Biochemist: The surface for the binder to cover is a helix and a strand of UPF0102 protein SAMN05421543_10720, from Alicyclobacillus. The binder is a 64-residue minibinder.

Target: MTRRALGRFGERFAAEYLERALGWRVERKNWRCRWGELDLVARTPSGVLVIVEVRTRRTDGYGAALESVTAGKRARLARLTRRLLADWTGPAPAVVRVDVIGLTVRGRRVVAMEHIRGAIESVCDE

Starting binder: MDIRANVINVTLEQLRRILEFFQGYFDSFRLEGEVRDSDGDIRYVVIRRRPDEDGLRVEIEISR

Predicted starting complex, target first:
Amino acid sequence: MTRRALGRFGERFAAEYLERALGWRVERKNWRCRWGELDLVARTPSGVLVIVEVRTRRTDGYGAALESVTAGKRARLARLTRRLLADWTGPAPAVVRVDVIGLTVRGRRVVAMEHIRGAIESVCDE
Amino acid sequence: MDIRANVINVTLEQLRRILEFFQGYFDSFRLEGEVRDSDGDIRYVVIRRRPDEDGLRVEIEISR
């Protein structure tokens, strides 16, 4: 499986998990602007808008465990989030949050998942 | 075992929903959760189903 195909596979699994396990609605996939892209944008049943970063790795490669979101990554996510909200046409979110989902894949099977909820509680209230 | 999962910063209700997903999606699994209870304590919960077992095994540890 190519790196691109691996990333898309991981994003599909994460979206299914969010919708079926958590009851979230995935409202955007691979949203882009000139400063970058967001993997998944979802909404919880209570109306919280959640940006979900999906990281997928293979078991046969060396890779770090899920790492903390750095200050630089937080700033980038905040900028992308502000741009997303500027173009938003749906119900206005009261709360915006960032989650991270890490997936480990062997062949075409997900064999491990980590879900870190609330890696950044609000990107709009710095 | 089909999948091993670790979920962090969840409530018991959220863990229950995730368990229901795993039960419907995988024949075997190990689901680990760090759960904050109503007293503010963090509990480490392990729920697993082996391929040749009909039931779930639940192990609960109190951490902190």
């Amino acid at each position: 499986m190519t790196r691109r195909a691996l990333g898309r596979f991981g994003e599909r699994f994460a979206a299914e998990y969010l919708e079926r396990a958590l009851g979230w609605r995935v409202e955007r996939k691979n949203w882009r602007c000139r400063w970058g892209e967001l993997d998944l944008v979802a909404r919880t049943p209570s109306g919280v808008l959640v940006i979900v970063e999906v990281r997928t790795r293979r078991t046969d490669g060396y890779g770090a465990a899920l790492e903390s979101v750095t200050a630089g990554k937080r700033a980038r996510l905040a900028r992308l989030t502000r741009r997303l909200l500027a173009d938003w046409t749906g119900p206005a979110p009261a709360v915006v949050r960032v989650d991270v989902i890490g997936l480990t894949v062997r062949g075409r099977r997900v064999v491990a998942m980590e879900h870190i909820r609330g890696a950044i509680e609000s990107v709009c209230d710095e | 075992m089909d999948i091993r999962a670790n979920v962090i910063n969840v409530t018991l209700e959220q863990l229950r929903r995730i368990l229901e997903f795993f039960q419907g999606y995988f024949d075997s699994f190990r689901l680990e959760g760090e759960v904050r209870d109503s007293d503010g304590d963090i509990r480490y919960v392990v729920i697993r189903r082996r391929p040749d077992e009909d039931g779930l095994r639940v192990e609960i540890e109190i951490s902190r």

What does that surface offer?

Structural biologist: The target's helix presents F13, E16, Y17, R20, A21 and L22. Its strand runs from V110 to I116, followed by R117 in a loop. All structures here are computed, and every effect on binding is a prediction from the modelled interface, not a measurement. The starting binder cannot be placed on the target with confidence.

Biochemist: The first trial is R4Y/N6T/V7A, all in the binder's first strand. What happens?

Structural biologist: Predicted affinity is about unchanged, so the start remains the running best. The strand loses a positive charge and gains an aromatic ring, but its position is uncertain before and after.

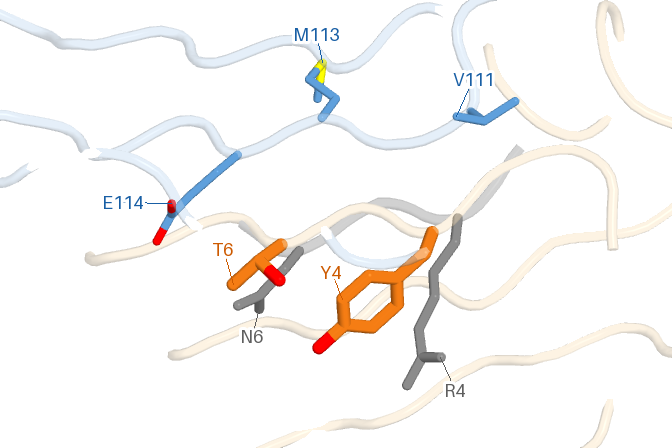
N6T and R4Y near target V111, M113 and E114, with old side chains gray, new ones orange and target residues blue. In every panel, a dashed line is a polar contact in that particular model; some don't hold up in repeat predictions, and the text doesn't count them.

Biochemist: What about V7L/F21H, in the first strand and the helix?

Structural biologist: The pair is predicted to impair binding and is dropped. Histidine is more polar than phenylalanine and leucine is larger than valine, but with no reliable pose I cannot tie either to a contact.

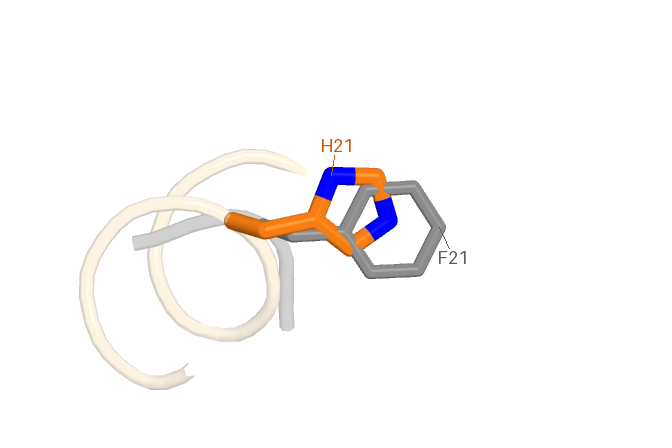
F21H, with the old binder laid onto the new pose and no target residue close enough to draw.

Biochemist: And V7N alone?

Structural biologist: It is computed to be unfavorable, so valine stays. Asparagine generally suits strands less well than valine, which might matter, though there are no dependable contacts to check.

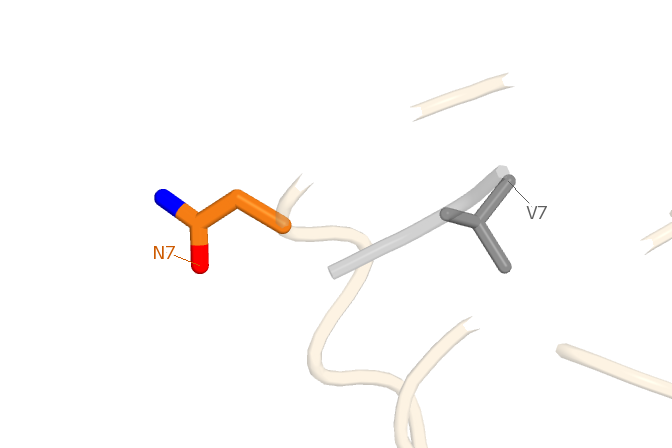
V7N, with the old binder laid onto the new pose and no target residue close enough to draw.

Biochemist: How does D2W/I3F/N6Y fare?

Structural biologist: Predicted affinity falls. Three aromatic rings in the opening loop and first strand add plenty of surface for packing, yet the binder finds no definite site. None is kept.

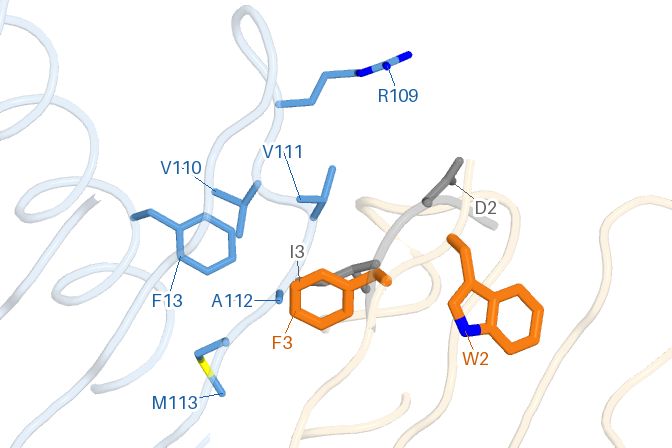
I3F and D2W near target F13 and the stretch from R109 to M113.

Biochemist: D2N/I3Q puts polar amides at two of those positions. What then?

Structural biologist: The modelled interface deteriorates, and the start stays. The binder gives up a negative charge and a hydrophobic strand residue, but its placement is too uncertain to say which matters.

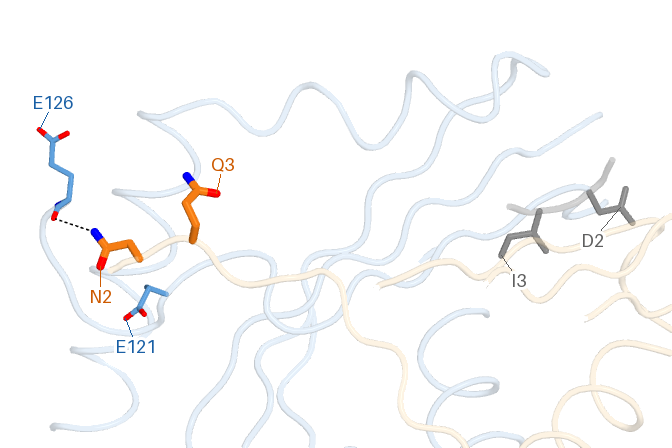
I3Q and D2N near target E121 and E126, with the old binder laid onto the new pose.

Biochemist: What does D2G/N6D/G33V do?

Structural biologist: It is predicted to impair binding and is discarded. A negative charge moves from the opening loop to the first strand, and the second strand trades a flexible glycine for valine. No trustworthy pose emerges to explain the loss.

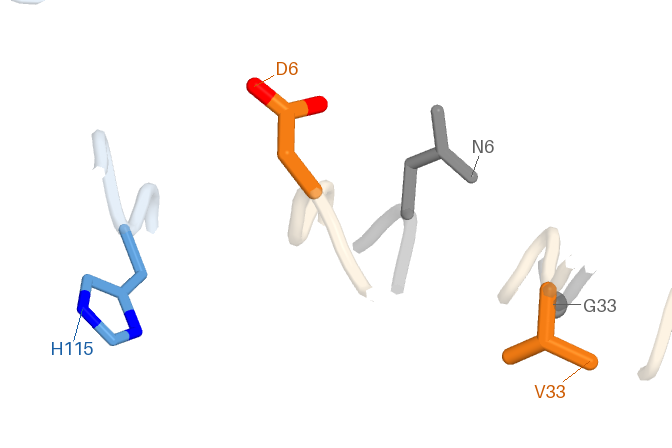
N6D and G33V near target H115, with the old binder laid onto the new pose.

Biochemist: And N6D/Y25T, which also changes the helix?

Structural biologist: That is computed to be unfavorable too, and is set aside, again without a settled pose. Both trials with aspartate at binder position 6 lose ground, but it has company each time, so its role is unclear.

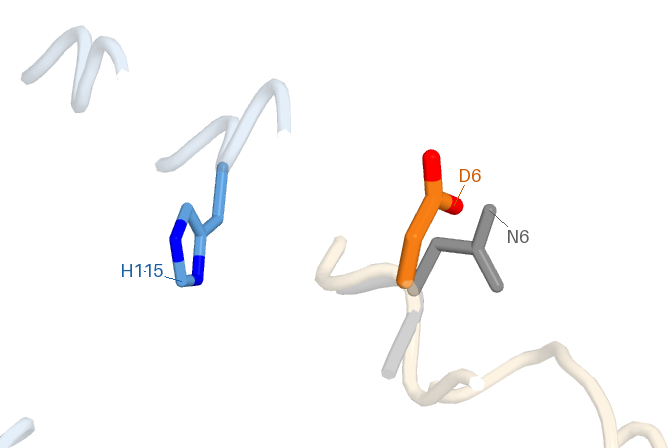
N6D near target H115, with the old binder laid onto the new pose.

Biochemist: How about V10Y/I18D?

Structural biologist: Predicted affinity drops, leaving the start as the running best. V10Y enlarges a loop residue, and I18D puts a charge in place of a hydrophobic helix residue. Burying that charge could be costly, but the pose is too doubtful to tell.

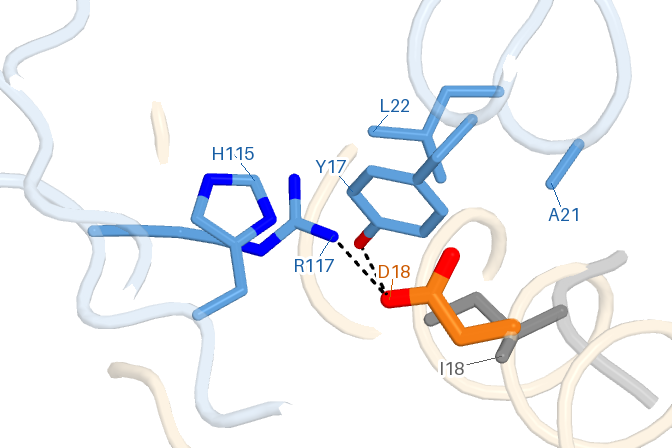
I18D near target Y17, A21, L22, H115 and R117.

Biochemist: What comes of A5V/F22M?

Structural biologist: The modelled interface is about as good as before, and neither is adopted. Both swaps stay hydrophobic, one in the first strand and one in the helix, and the binder's position remains unresolved.

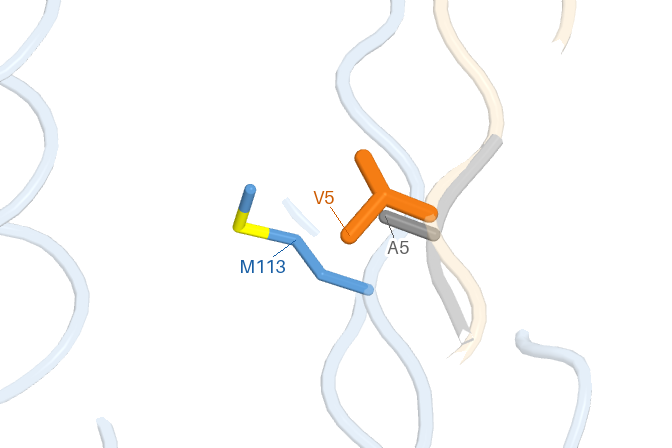
A5V near target M113.

Biochemist: Next is I8T/Y25R, again in the first strand and the helix.

Structural biologist: This is predicted to improve binding and becomes the running best, now with a confident pose. The binder's T8 pairs backbone to backbone with target H115, and also hydrogen bonds to the backbone of target H115 and R117. Threonine keeps isoleucine's branched shape while adding a hydroxyl, which suits a strand's exposed polar edge. The binder's R25 rests against target F13 and forms a salt bridge with target E16, which tyrosine could not make. Either mutation, or both, could account for the gain.

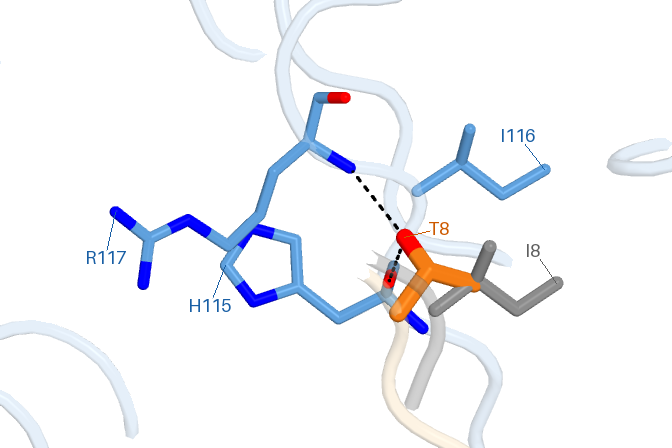
I8T near target H115, I116 and R117.

Biochemist: On that design, what does I3L do?

Structural biologist: Predicted affinity holds about steady, so isoleucine stays. The binder's I3 lies against target V110 and V111, and leucine adds A112. This hydrophobic patch seems to accept either shape, and the extra contact brings no clear benefit.

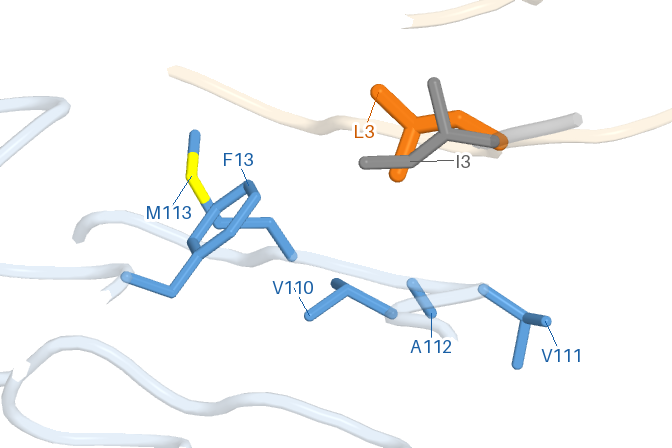
I3L near target F13 and the stretch from V110 to M113.

Biochemist: And M1P, at the binder's very tip?

Structural biologist: It is computed to be favorable and is carried forward. Neither methionine nor proline touches the target consistently. The new contacts lie elsewhere: binder V7 with target H115, binder V10 with target R117, and binder F22 with target M113. The effect appears indirect, and the contacts do not reveal how it arises.

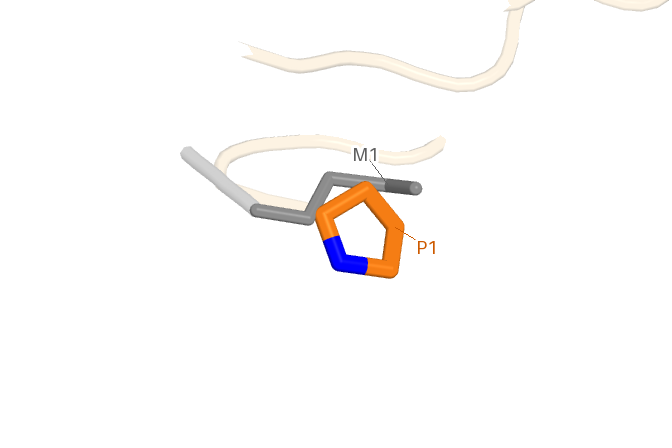
M1P, with no target residue close enough to draw.

Biochemist: What happens with A5Q/Q14E/I18M?

Structural biologist: Predicted affinity falls sharply, the pose becomes uncertain, and the trio is rejected. In the running best, binder A5 sits against target M113, binder Q14 hydrogen bonds to target R117, and binder I18 packs against target Y17 and L22. A larger, polar glutamine may fit poorly against M113, or a flexible methionine may fill isoleucine's place badly. This trial cannot separate the three.

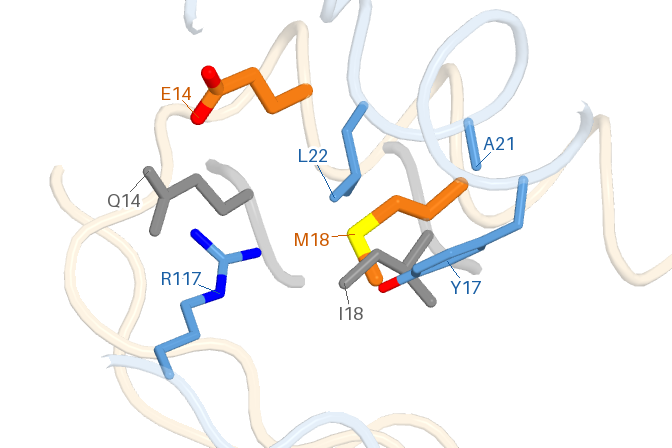
I18M and Q14E near target Y17, A21, L22 and R117.

Biochemist: Q14E returns in N6R/Q14E. How does that fare?

Structural biologist: The modelled interface improves, making this the running best. The binder's R6 keeps asparagine's backbone hydrogen bonds to target M113 and H115 and adds a salt bridge to target E114. The binder's E14 turns a hydrogen bond with target R117 into a salt bridge. Each new charge meets its opposite, which plausibly explains their joint gain. It also suggests that Q14E alone does not explain the previous loss.

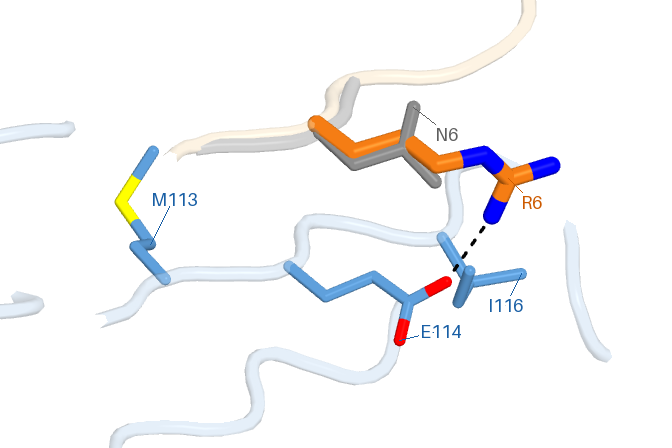
N6R near target M113, E114 and I116.

Biochemist: What about A5V/E34Q/L56V, spread over three strands?

Structural biologist: The set is predicted to improve binding, and all three are kept. The binder's V5 only grazes target M113, where alanine packs against it, and positions 34 and 56 have no lasting target contact before or after. Elsewhere, binder R6 now packs against target E114, binder R17 against target A21, and binder F21 against target E16. Valines favor strands, so the binder may sit a little differently, but no single mutation can take the credit.

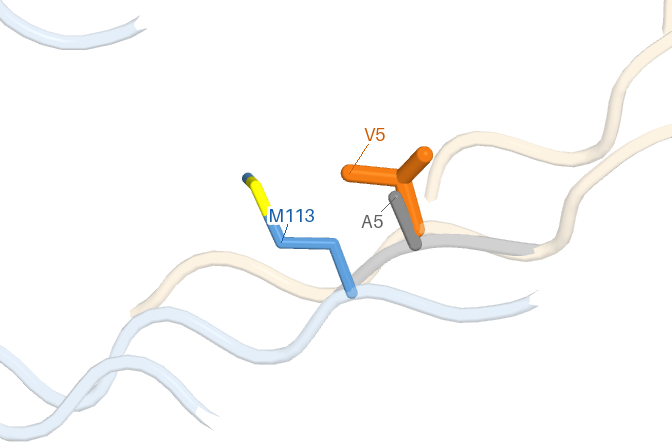
A5V near target M113.

Biochemist: And T8S/L31M?

Structural biologist: Predicted affinity falls, so both are dropped. The binder's T8 hydrogen bonds to the backbone of target H115 and R117 and packs against target I116, whereas serine only brushes all three. Binder V10 also loses its packing on target R117. Serine keeps the hydroxyl but lacks the methyl, which may both supply packing and orient that hydroxyl. Binder position 31, in the second strand, has no steady target contact either way, so I suspect T8S, though it is not isolated.

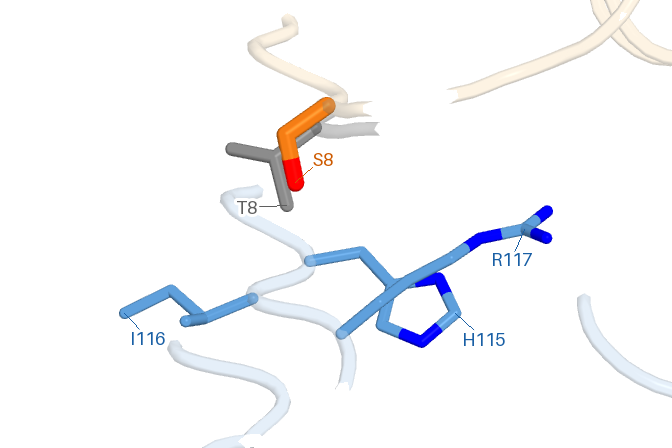
T8S near target H115, I116 and R117.

Biochemist: What does I18L/F26W do, in the helix and the loop after it?

Structural biologist: It is computed to be unfavorable, and the running best stands. The binder's L18 still meets target Y17 and L22, and its W26 meets target F13 as phenylalanine does. However, binder I3 loses target A112, binder R17 loses its packing on target A21, and binder F21 loses target E16. Different branching or a bigger ring may nudge the binder out of its close fit.

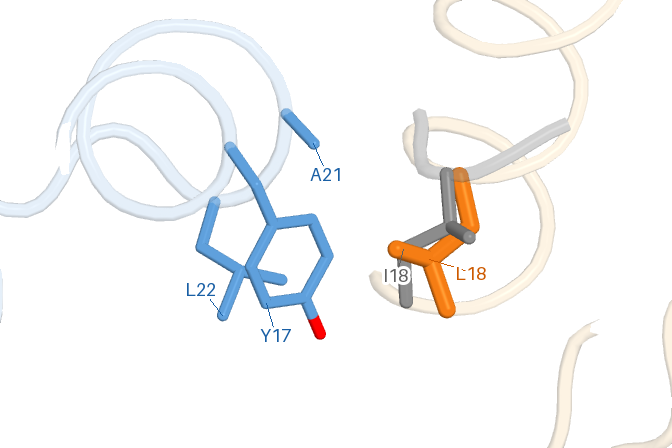
I18L near target Y17, A21 and L22.

Biochemist: Which design is best overall?

Structural biologist: The one from trial 15, carrying M1P/A5V/N6R/I8T/Q14E/Y25R/E34Q/L56V. Its modelled interface is confident and far better than the start's.

Final binder: PDIRVRVTNVTLEELRRILEFFQGRFDSFRLEGQVRDSDGDIRYVVIRRRPDEDGVRVEIEISR

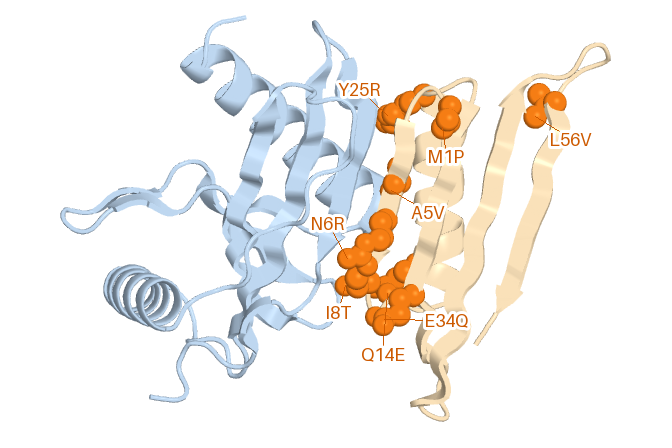
The whole final complex, with the target pale blue, the binder pale orange and side chains that differ from the start as orange spheres.

Biochemist: So what does this target want from a binder?

Structural biologist: The predictions favor a strand paired with the target's strand, through backbone hydrogen bonds from binder R4, R6 and T8 to target V111, M113 and H115. Along it, they favor isoleucine or leucine at binder position 3 against target V110 to A112, and threonine at 8 for both hydrogen bonding and packing. Binder V10 then rests on target R117.

They also favor a hydrophobic face against the target's helix. Binder I18 covers target Y17 and L22, and binder F21 spans target E16, Y17, R20 and A21. Binder F22 meets target Y17 and M113, and binder F26 meets target F13. Around that face, binder R17 hydrogen bonds to the backbone of target A21, and opposite charges pair up: binder R6 with target E114, binder E14 with target R117, and binder R25 with target E16.

The clearest thing to avoid is asparagine at binder position 7, which is computed to be unfavorable alone in the starting design. With less certainty, since each comes with other mutations, the predictions argue against glutamine at 5, aspartate at 6, serine at 8, tryptophan at 26, and replacing I18 even with another hydrophobic residue.